The target is a GYD domain-containing protein from Alphaproteobacteria.

Target sequence: MSTYWITFRIHDSGNSQERRDDLYAAINDISTMWWVEPTSFIVFESSESADTIAAKAKAAIRPSVDIVLLGMTEFKTARLIGAAVDHDIDQLIPFLKRV

Starting nanobody, numbered sequentially along the chain: QVQLQESGGGLVQAGGSLRLSCAASEHDDSINVLGWFRQAPGKEREFVAAIDLKRDTTYYADSVKGRFTISRDNAKRTQYLQMSSLKPEDTAVYYCAAGRIAFFPDEEDYYDYWGQGTQVTVSS

A model of the two together, with the target as the first chain:
Amino acid sequence: MSTYWITFRIHDSGNSQERRDDLYAAINDISTMWWVEPTSFIVFESSESADTIAAKAKAAIRPSVDIVLLGMTEFKTARLIGAAVDHDIDQLIPFLKRV
Amino acid sequence: QVQLQESGGGLVQAGGSLRLSCAASEHDDSINVLGWFRQAPGKEREFVAAIDLKRDTTYYADSVKGRFTISRDNAKRTQYLQMSSLKPEDTAVYYCAAGRIAFFPDEEDYYDYWGQGTQVTVSS
């Protein structure tokens, strides 16, 4: 199990709403826990590899116009600022400090 | 294409109980959330309850917490809404729903399949 994050921008053309929903569904399908309070940003836990997750995300979008950036938390440093109420983020990122 | 059908609605006295059922016409492995919504006359449709199929976590609108229970029976492809301590304010058409995205269980826009609705009327 690893913690990942994605951020994305779905170009506002064609079937953009369908592509955005397909991306959410693809990440949900392989996730065991998630945090989605910020727009266009998902922190999630998955047993899948980064390459597998990236392939699923790519299949959901139009890579010629859409953007997805996928990463992992490797440096054990995180700060959360503001009115977040979904405490699943504390389980996903246990070294998180609220400031 | 999954089709959903509600049953179990009807007339019940305040303080009573009712169980709604919602059967799916076929299995769909991409479904990650099951939900119930309701619409009273002249009002917008509102969230009632949901169950996240991956985490087996339930969600309830504040107005129904402690009185309603969502559950499911995968073998029968059926979800249930057990309603207790019913109030006249619970009078509405109740819709079952299912979707691929469990991230936003109280947002109807993320549900892909909907039933036709069943009327629940709670008399004083």

All complexes described here are computer models, and all binding outcomes are predicted from them rather than measured.

## Mutant 1

D29N+F103T+Y110W gives a large predicted loss against the starting design. The nanobody's Phe103, in CDR3, normally lies among target residues Tyr24, Ile27, Asn28, Trp34, Val36 and Ile42. Its Tyr110 also meets Tyr24, while its Asp29, in CDR1, only brushes the target's own Asp29. The mutant cannot be placed reliably. Small, polar threonine probably underfills the largely hydrophobic site of Phe103, although the swaps cannot be judged separately.

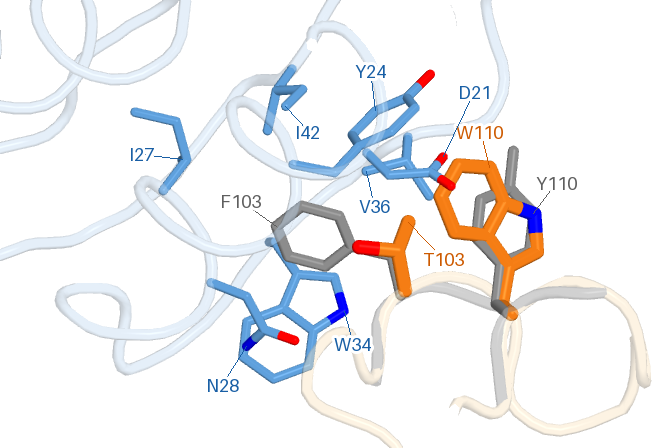
F103T and Y110W overlaid on the starting pose near target Tyr24, Trp34 and Val36, with old side chains gray, new ones orange and target residues blue. In every panel, a dashed line is a polar contact in that particular model; the text goes by what most predictions agree on, which may be fewer bonds.

## Mutant 2

D52S+F103L+Y110V is predicted to be highly damaging. Serine shortens the CDR2 side chain that rests against the target's Trp34, and the other swaps remove aromatic rings from beside its Tyr24. No dependable complex emerges. Leucine and valine are hydrophobic, so the result hints that size and shape matter as well. The starting design remains the current lead.

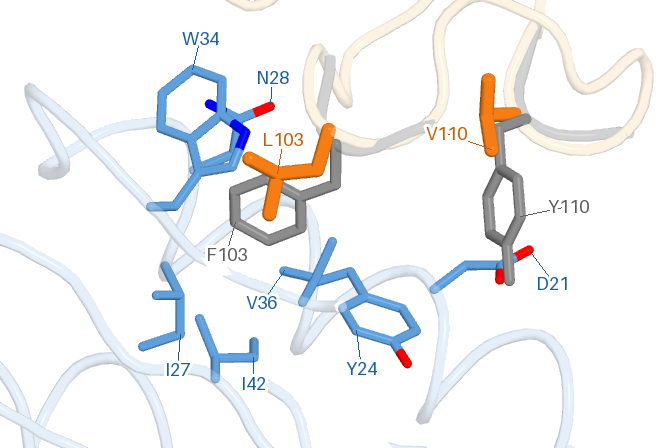
F103L and Y110V overlaid on the starting pose near target Tyr24, Trp34 and Ile42.

## Mutant 3

With S30T+F104W+D109R, the modelled interaction gets stronger. In CDR3, Asp109 had no consistent partner, whereas Arg109 reaches the target's Gln17 and forms a salt bridge with its Asp21. Trp104 keeps the contacts of phenylalanine with target Tyr24 and Val36, using a larger ring, and Thr30 in CDR1 now grazes target Asp29. Reversing a negative charge near an acidic helix is a plausible source of the gain, but is not isolated here. The mutant becomes the current lead, carrying all three swaps forward.

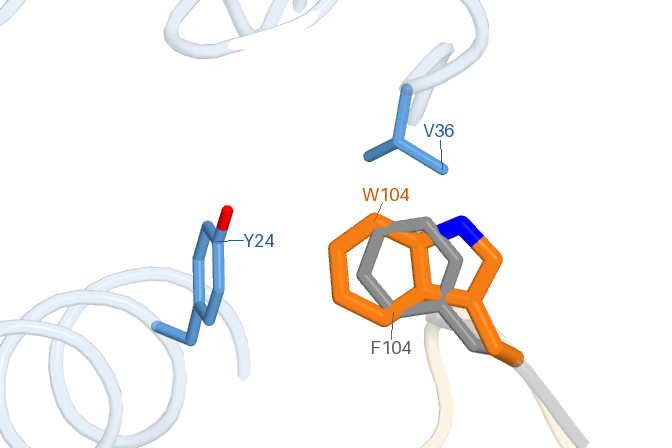
F104W beside target Tyr24 and Val36.

## Mutant 4

A102N produces a predicted loss against the new lead. Ala102, in CDR3, forms a backbone hydrogen bond to the target's Asn28 and sits against its Trp34. Asparagine keeps both interactions and adds another hydrogen bond to Asn28, so the contacts do not explain the result. The larger amide may be awkward to accommodate here, and alanine stays.

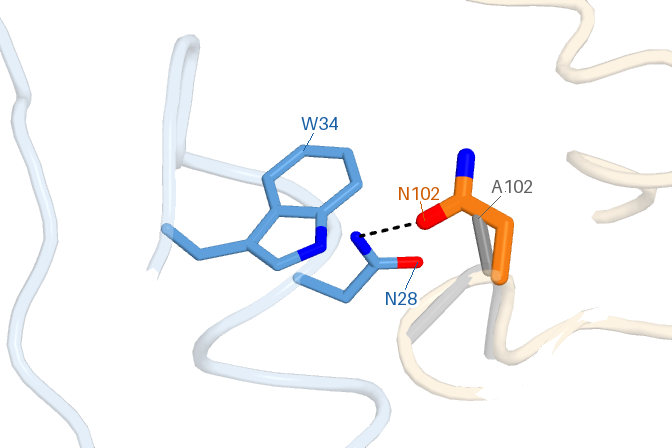
A102N beside target Asn28 and Trp34.

## Mutant 5

The modelled interaction gets much weaker with K54M. In the current lead, Lys54 of CDR2 donates a hydrogen bond to the backbone of target Asp29 and lies against target Trp34. Methionine offers a similarly long, flexible chain but no charged amine, and the nanobody no longer finds a well-defined position. Because this swap is made alone, it suggests that the polar tip of lysine is important.

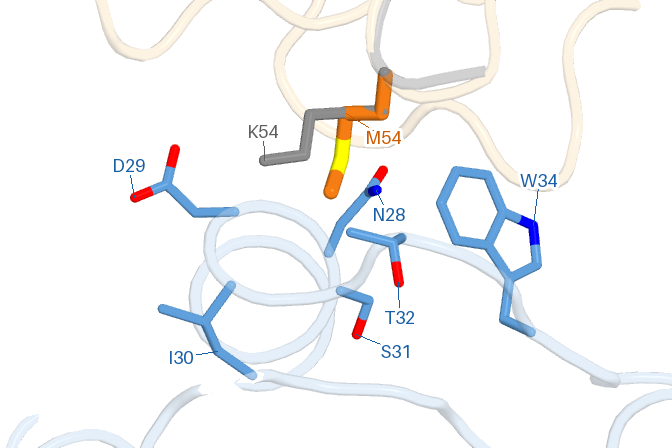
K54M overlaid on the lead's pose near target Asp29, Thr32 and Trp34.

## Mutant 6

For D29Q+I101L+F103Y, the predicted loss is large. The nanobody's Asp29 is peripheral, but Ile101 in CDR3 fits against Asp21, Tyr24 and Ala25 on the target helix. Leucine moves the branch point of that side chain, and tyrosine adds a hydroxyl to the ring at 103. Both changes look conservative, yet the binding arrangement becomes uncertain. One or both sites may demand a close fit.

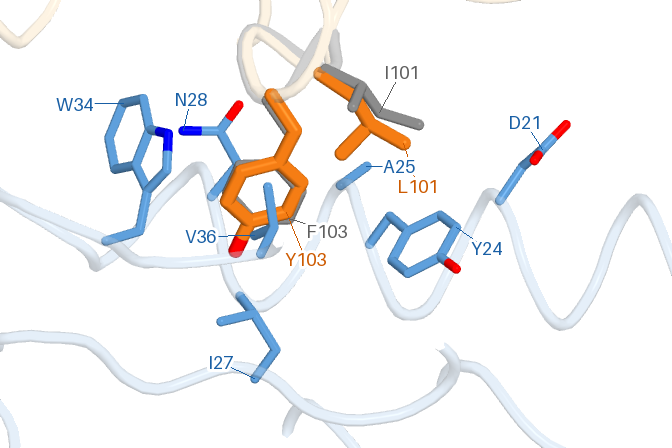
F103Y and I101L overlaid on the lead's pose near target Tyr24, Ala25 and Trp34.

## Mutant 7

T30I+R55L+R109K is predicted to be severely damaging. Arg55, in CDR2, lies along the target's Thr32 and Trp34 and forms a salt bridge with its Asp88, which leucine cannot do. Lys109 retains the charge that suits target Asp21, and Ile30 alters only a marginal contact. Removal of Arg55 is therefore a reasonable suspect, though the model is too uncertain to show which interactions survive.

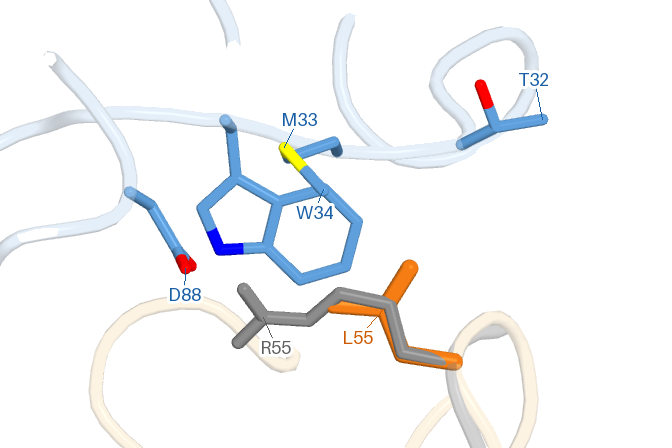
R55L overlaid on the lead's pose near target Thr32, Trp34 and Asp88.

## Mutant 8

R100N+I101Q+Y110R brings a large predicted loss. The current lead's Arg100, in CDR3, pairs with the target's Asp22 and leans on its Ala25. Asparagine is shorter and neutral, while Gln101 and Arg110 put polar groups where a hydrocarbon chain and a ring met target Tyr24. The mutant has no trustworthy placement, perhaps because both charge pairing and hydrophobic cover along the helix are disturbed.

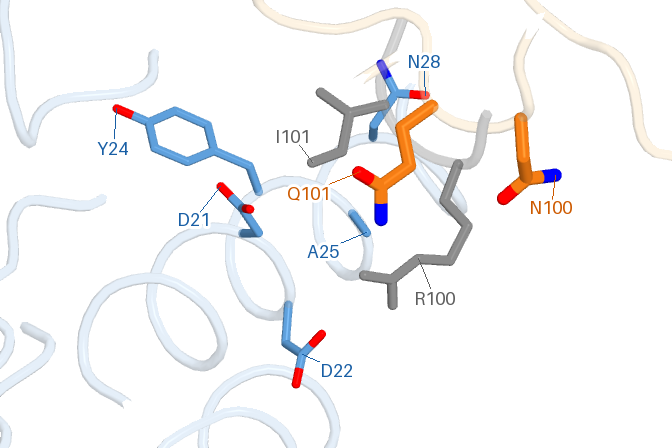
I101Q and R100N near target Asp21, Asp22, Tyr24 and Ala25.

## Mutant 9

D29R+R55Y+W104V makes the modelled interaction far weaker. Tyr55 cannot reproduce the salt bridge to target Asp88, and Val104 offers much less surface than tryptophan to target Tyr24 and Val36. Arg29 could in principle complement the target's Asp29, but no reliable complex forms in which to check this. The loss cannot be assigned to any one swap.

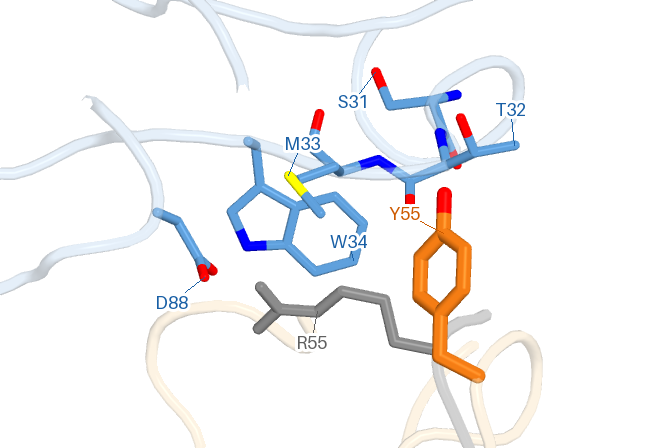
R55Y overlaid on the lead's pose near target Thr32, Trp34 and Asp88.

## Mutant 10

R100Y is predicted to be damaging. The arginine's salt bridge with target Asp22 disappears, and its contact with Ala25 gives way to only glancing contacts between the tyrosine and target Ala25 and Asn28. This single swap suggests that the position needs a long, positively charged side chain, for which aromatic bulk is a poor substitute. Arg100 is retained.

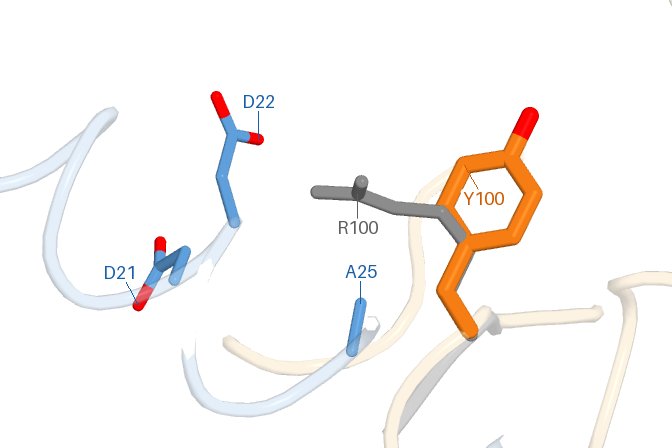
R100Y near target Asp21, Asp22 and Ala25.

## Mutant 11

A large predicted loss follows F103V+R109Y+Y110R. Valine removes the ring that spans the target's helix and strand, between Tyr24 and Trp34. The other swaps effectively exchange the neighbouring arginine and tyrosine, taking the positive charge from the position that pairs with target Asp21. The model cannot settle on a binding arrangement, and any of these changes could contribute.

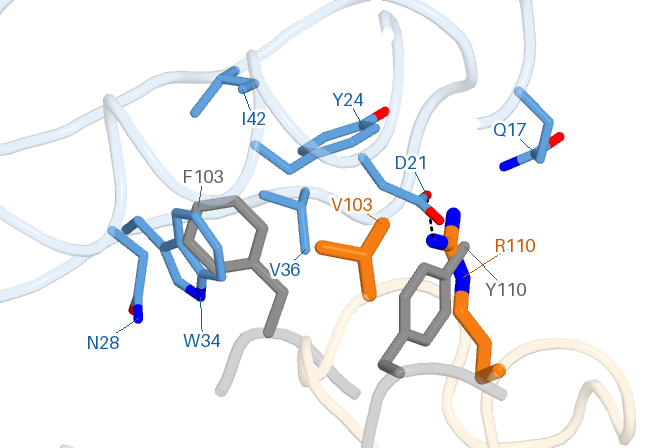
F103V and Y110R near target Asp21, Tyr24 and Trp34.

## Mutant 12

D52Q is predicted to be advantageous. Both the old aspartate and the new glutamine rest against the target's Trp34, while the nearby Arg55 of the nanobody exchanges its contact with Trp34 for one with target Met33. These contacts do not clearly account for the gain. A longer, neutral side chain may suit the indole ring better than a carboxylate does, especially on an acidic target. Gln52 is carried forward in the new current lead.

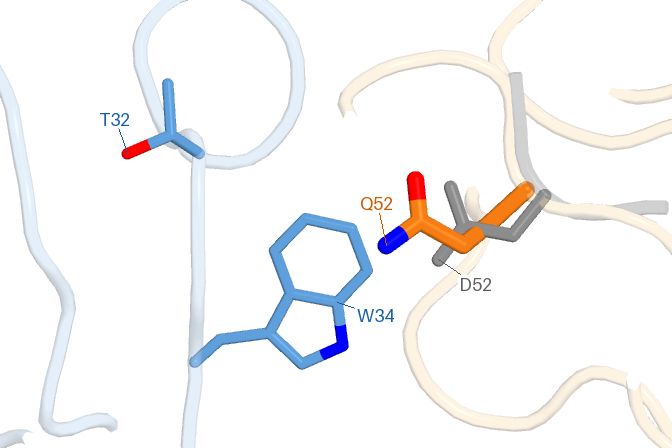
D52Q beside target Thr32 and Trp34.

## Mutant 13

With R55I+I101V+A102F, the modelled interaction weakens sharply. Isoleucine replaces the long arginine that now lies along target Thr32 and Met33, and valine trims the side chain facing target Asp21, Tyr24 and Ala25. Phenylalanine introduces a ring where only a methyl group sat beside target Asn28 and Trp34. Crowding at 102 would agree with the A102N result, but the mutant's placement is too doubtful to confirm it.

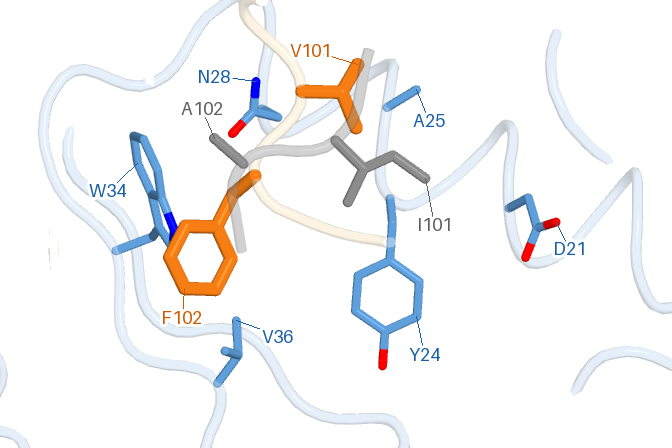
I101V and A102F near target Tyr24, Asn28 and Trp34.

## Mutant 14

R109L results in a predicted loss. Arginine forms a salt bridge with the target's Asp21, whereas leucine makes no lasting contact with the target. Arg109 is thus shown to contribute in the model, probably through its reach and charge, and it may account for part of the gain in mutant 3. The current lead keeps it.

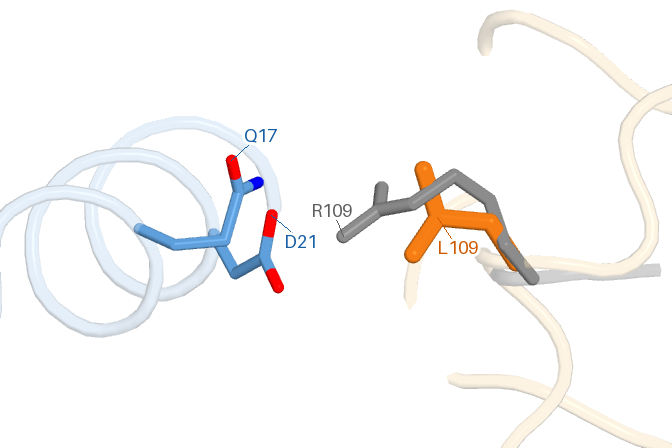
R109L near target Gln17 and Asp21.

## Mutant 15

D28T+A102S+D106G yields a predicted gain. Ser102 preserves the backbone hydrogen bond to target Asn28 and adds a second bond to that residue, while giving up alanine's contact with Trp34. Positions 28 in CDR1 and 106 in CDR3 have no regular target partner before or after. Elsewhere, the nanobody's Arg55 trades target Thr32 for Trp34, and its Tyr110 loosens from Tyr24.

Serine may supply the extra bond without the bulk of asparagine. Removing two negative charges could also reduce repulsion from the target, so no single swap can take the credit. All three pass into the current lead.

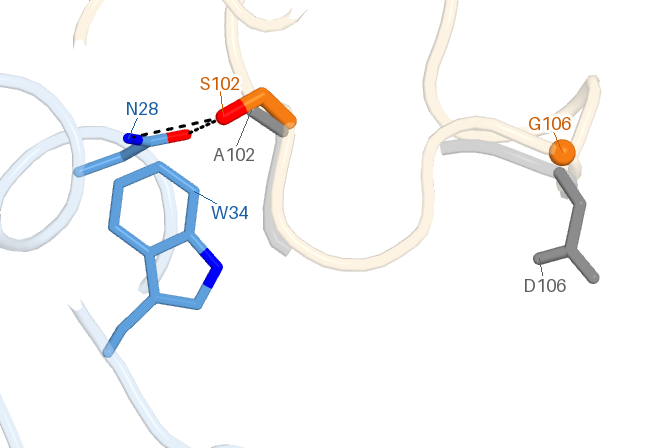
A102S beside target Asn28 and Trp34.

## Mutant 16

S102F+R109G+Y110S is predicted to be strongly damaging. Phenylalanine removes the hydroxyl beside target Asn28 and again puts bulk at 102, while glycine eliminates the side chain that pairs with target Asp21. Ser110 replaces a tyrosine that now only skims target Asp21 and Tyr24. No credible complex results, in keeping with the earlier losses at 102 and 109.

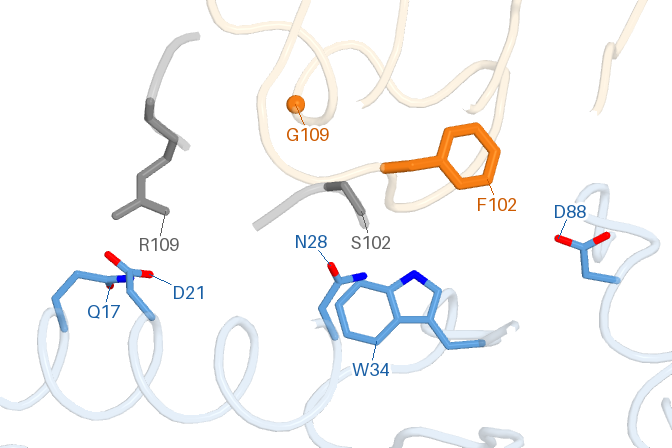
S102F and R109G near target Asp21, Asn28 and Trp34.

## Mutant 17

The predicted loss from R55G+I101Y+F103G is large. The glycines strip away both the arginine that engages target Met33, Trp34 and Asp88 and the phenylalanine at the centre of the interface. Tyrosine at 101 brings a bigger side chain against the target helix. With so much changed, the nanobody's position is unresolved and the individual effects are unknown.

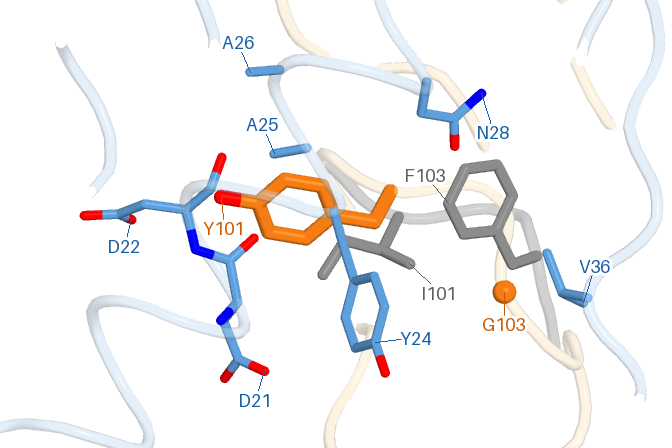
F103G and I101Y overlaid on the lead's pose near target Tyr24, Ala25 and Asn28.

## Mutant 18

Y110R makes the modelled interaction much weaker. Tyrosine has only light contact with target Asp21 and Tyr24, and arginine gains a salt bridge with Asp21, so the contacts alone do not explain the result. The ring may help to support the CDR3 loop, which would fit the losses in every mutant that replaces it. Here an added salt bridge does not make a better design.

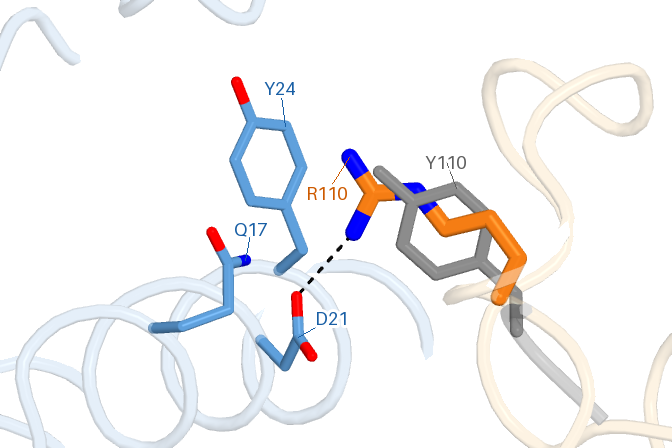
Y110R near target Gln17, Asp21 and Tyr24.

## The resulting design

Mutant 15 is the best design overall. It carries D28T+S30T+D52Q+A102S+F104W+D106G+D109R, has a confidently modelled interface and shows a large predicted gain over the starting nanobody.

Final sequence: QVQLQESGGGLVQAGGSLRLSCAASEHTDTINVLGWFRQAPGKEREFVAAIQLKRDTTYYADSVKGRFTISRDNAKRTQYLQMSSLKPEDTAVYYCAAGRISFWPGEERYYDYWGQGTQVTVSS

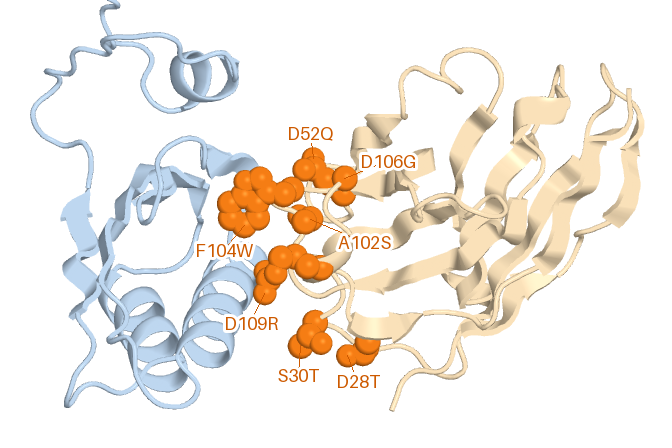
The whole final complex, with the target pale blue, the nanobody pale orange and side chains that differ from the start shown as orange spheres.

## What the target wants

The predictions favor a hydrophobic CDR3 core, with Phe103 between the target's Tyr24 and Trp34, Ile101 against its helix and a large aromatic residue at 104 over Tyr24 and Val36. Every mutant that replaces Phe103 or Ile101 fares much worse, although each also contains other swaps.

Around this core, they favor long, positively charged side chains. Single swaps support Arg100 opposite target Asp22, Arg109 opposite Asp21 and Lys54 at the backbone of Asp29. Arg55, opposite target Asp88, has support only from combined swaps. Neutral glutamine is preferred to aspartate at 52 beside target Trp34, and position 102 appears to need a small residue, alanine or serine, next to target Asn28. The nanobody's Asn32 also meets Asn28 and hydrogen-bonds to target Asp29, but is never varied.

The models argue against bulk at 102, smaller side chains in the core and uncharged replacements for the basic residues. Each gain removes at least one aspartate from the nanobody, suggesting that surplus negative charge is best avoided. Positive charge still needs the proper position, and the predictions favor keeping Tyr110 despite its slight contact with the target.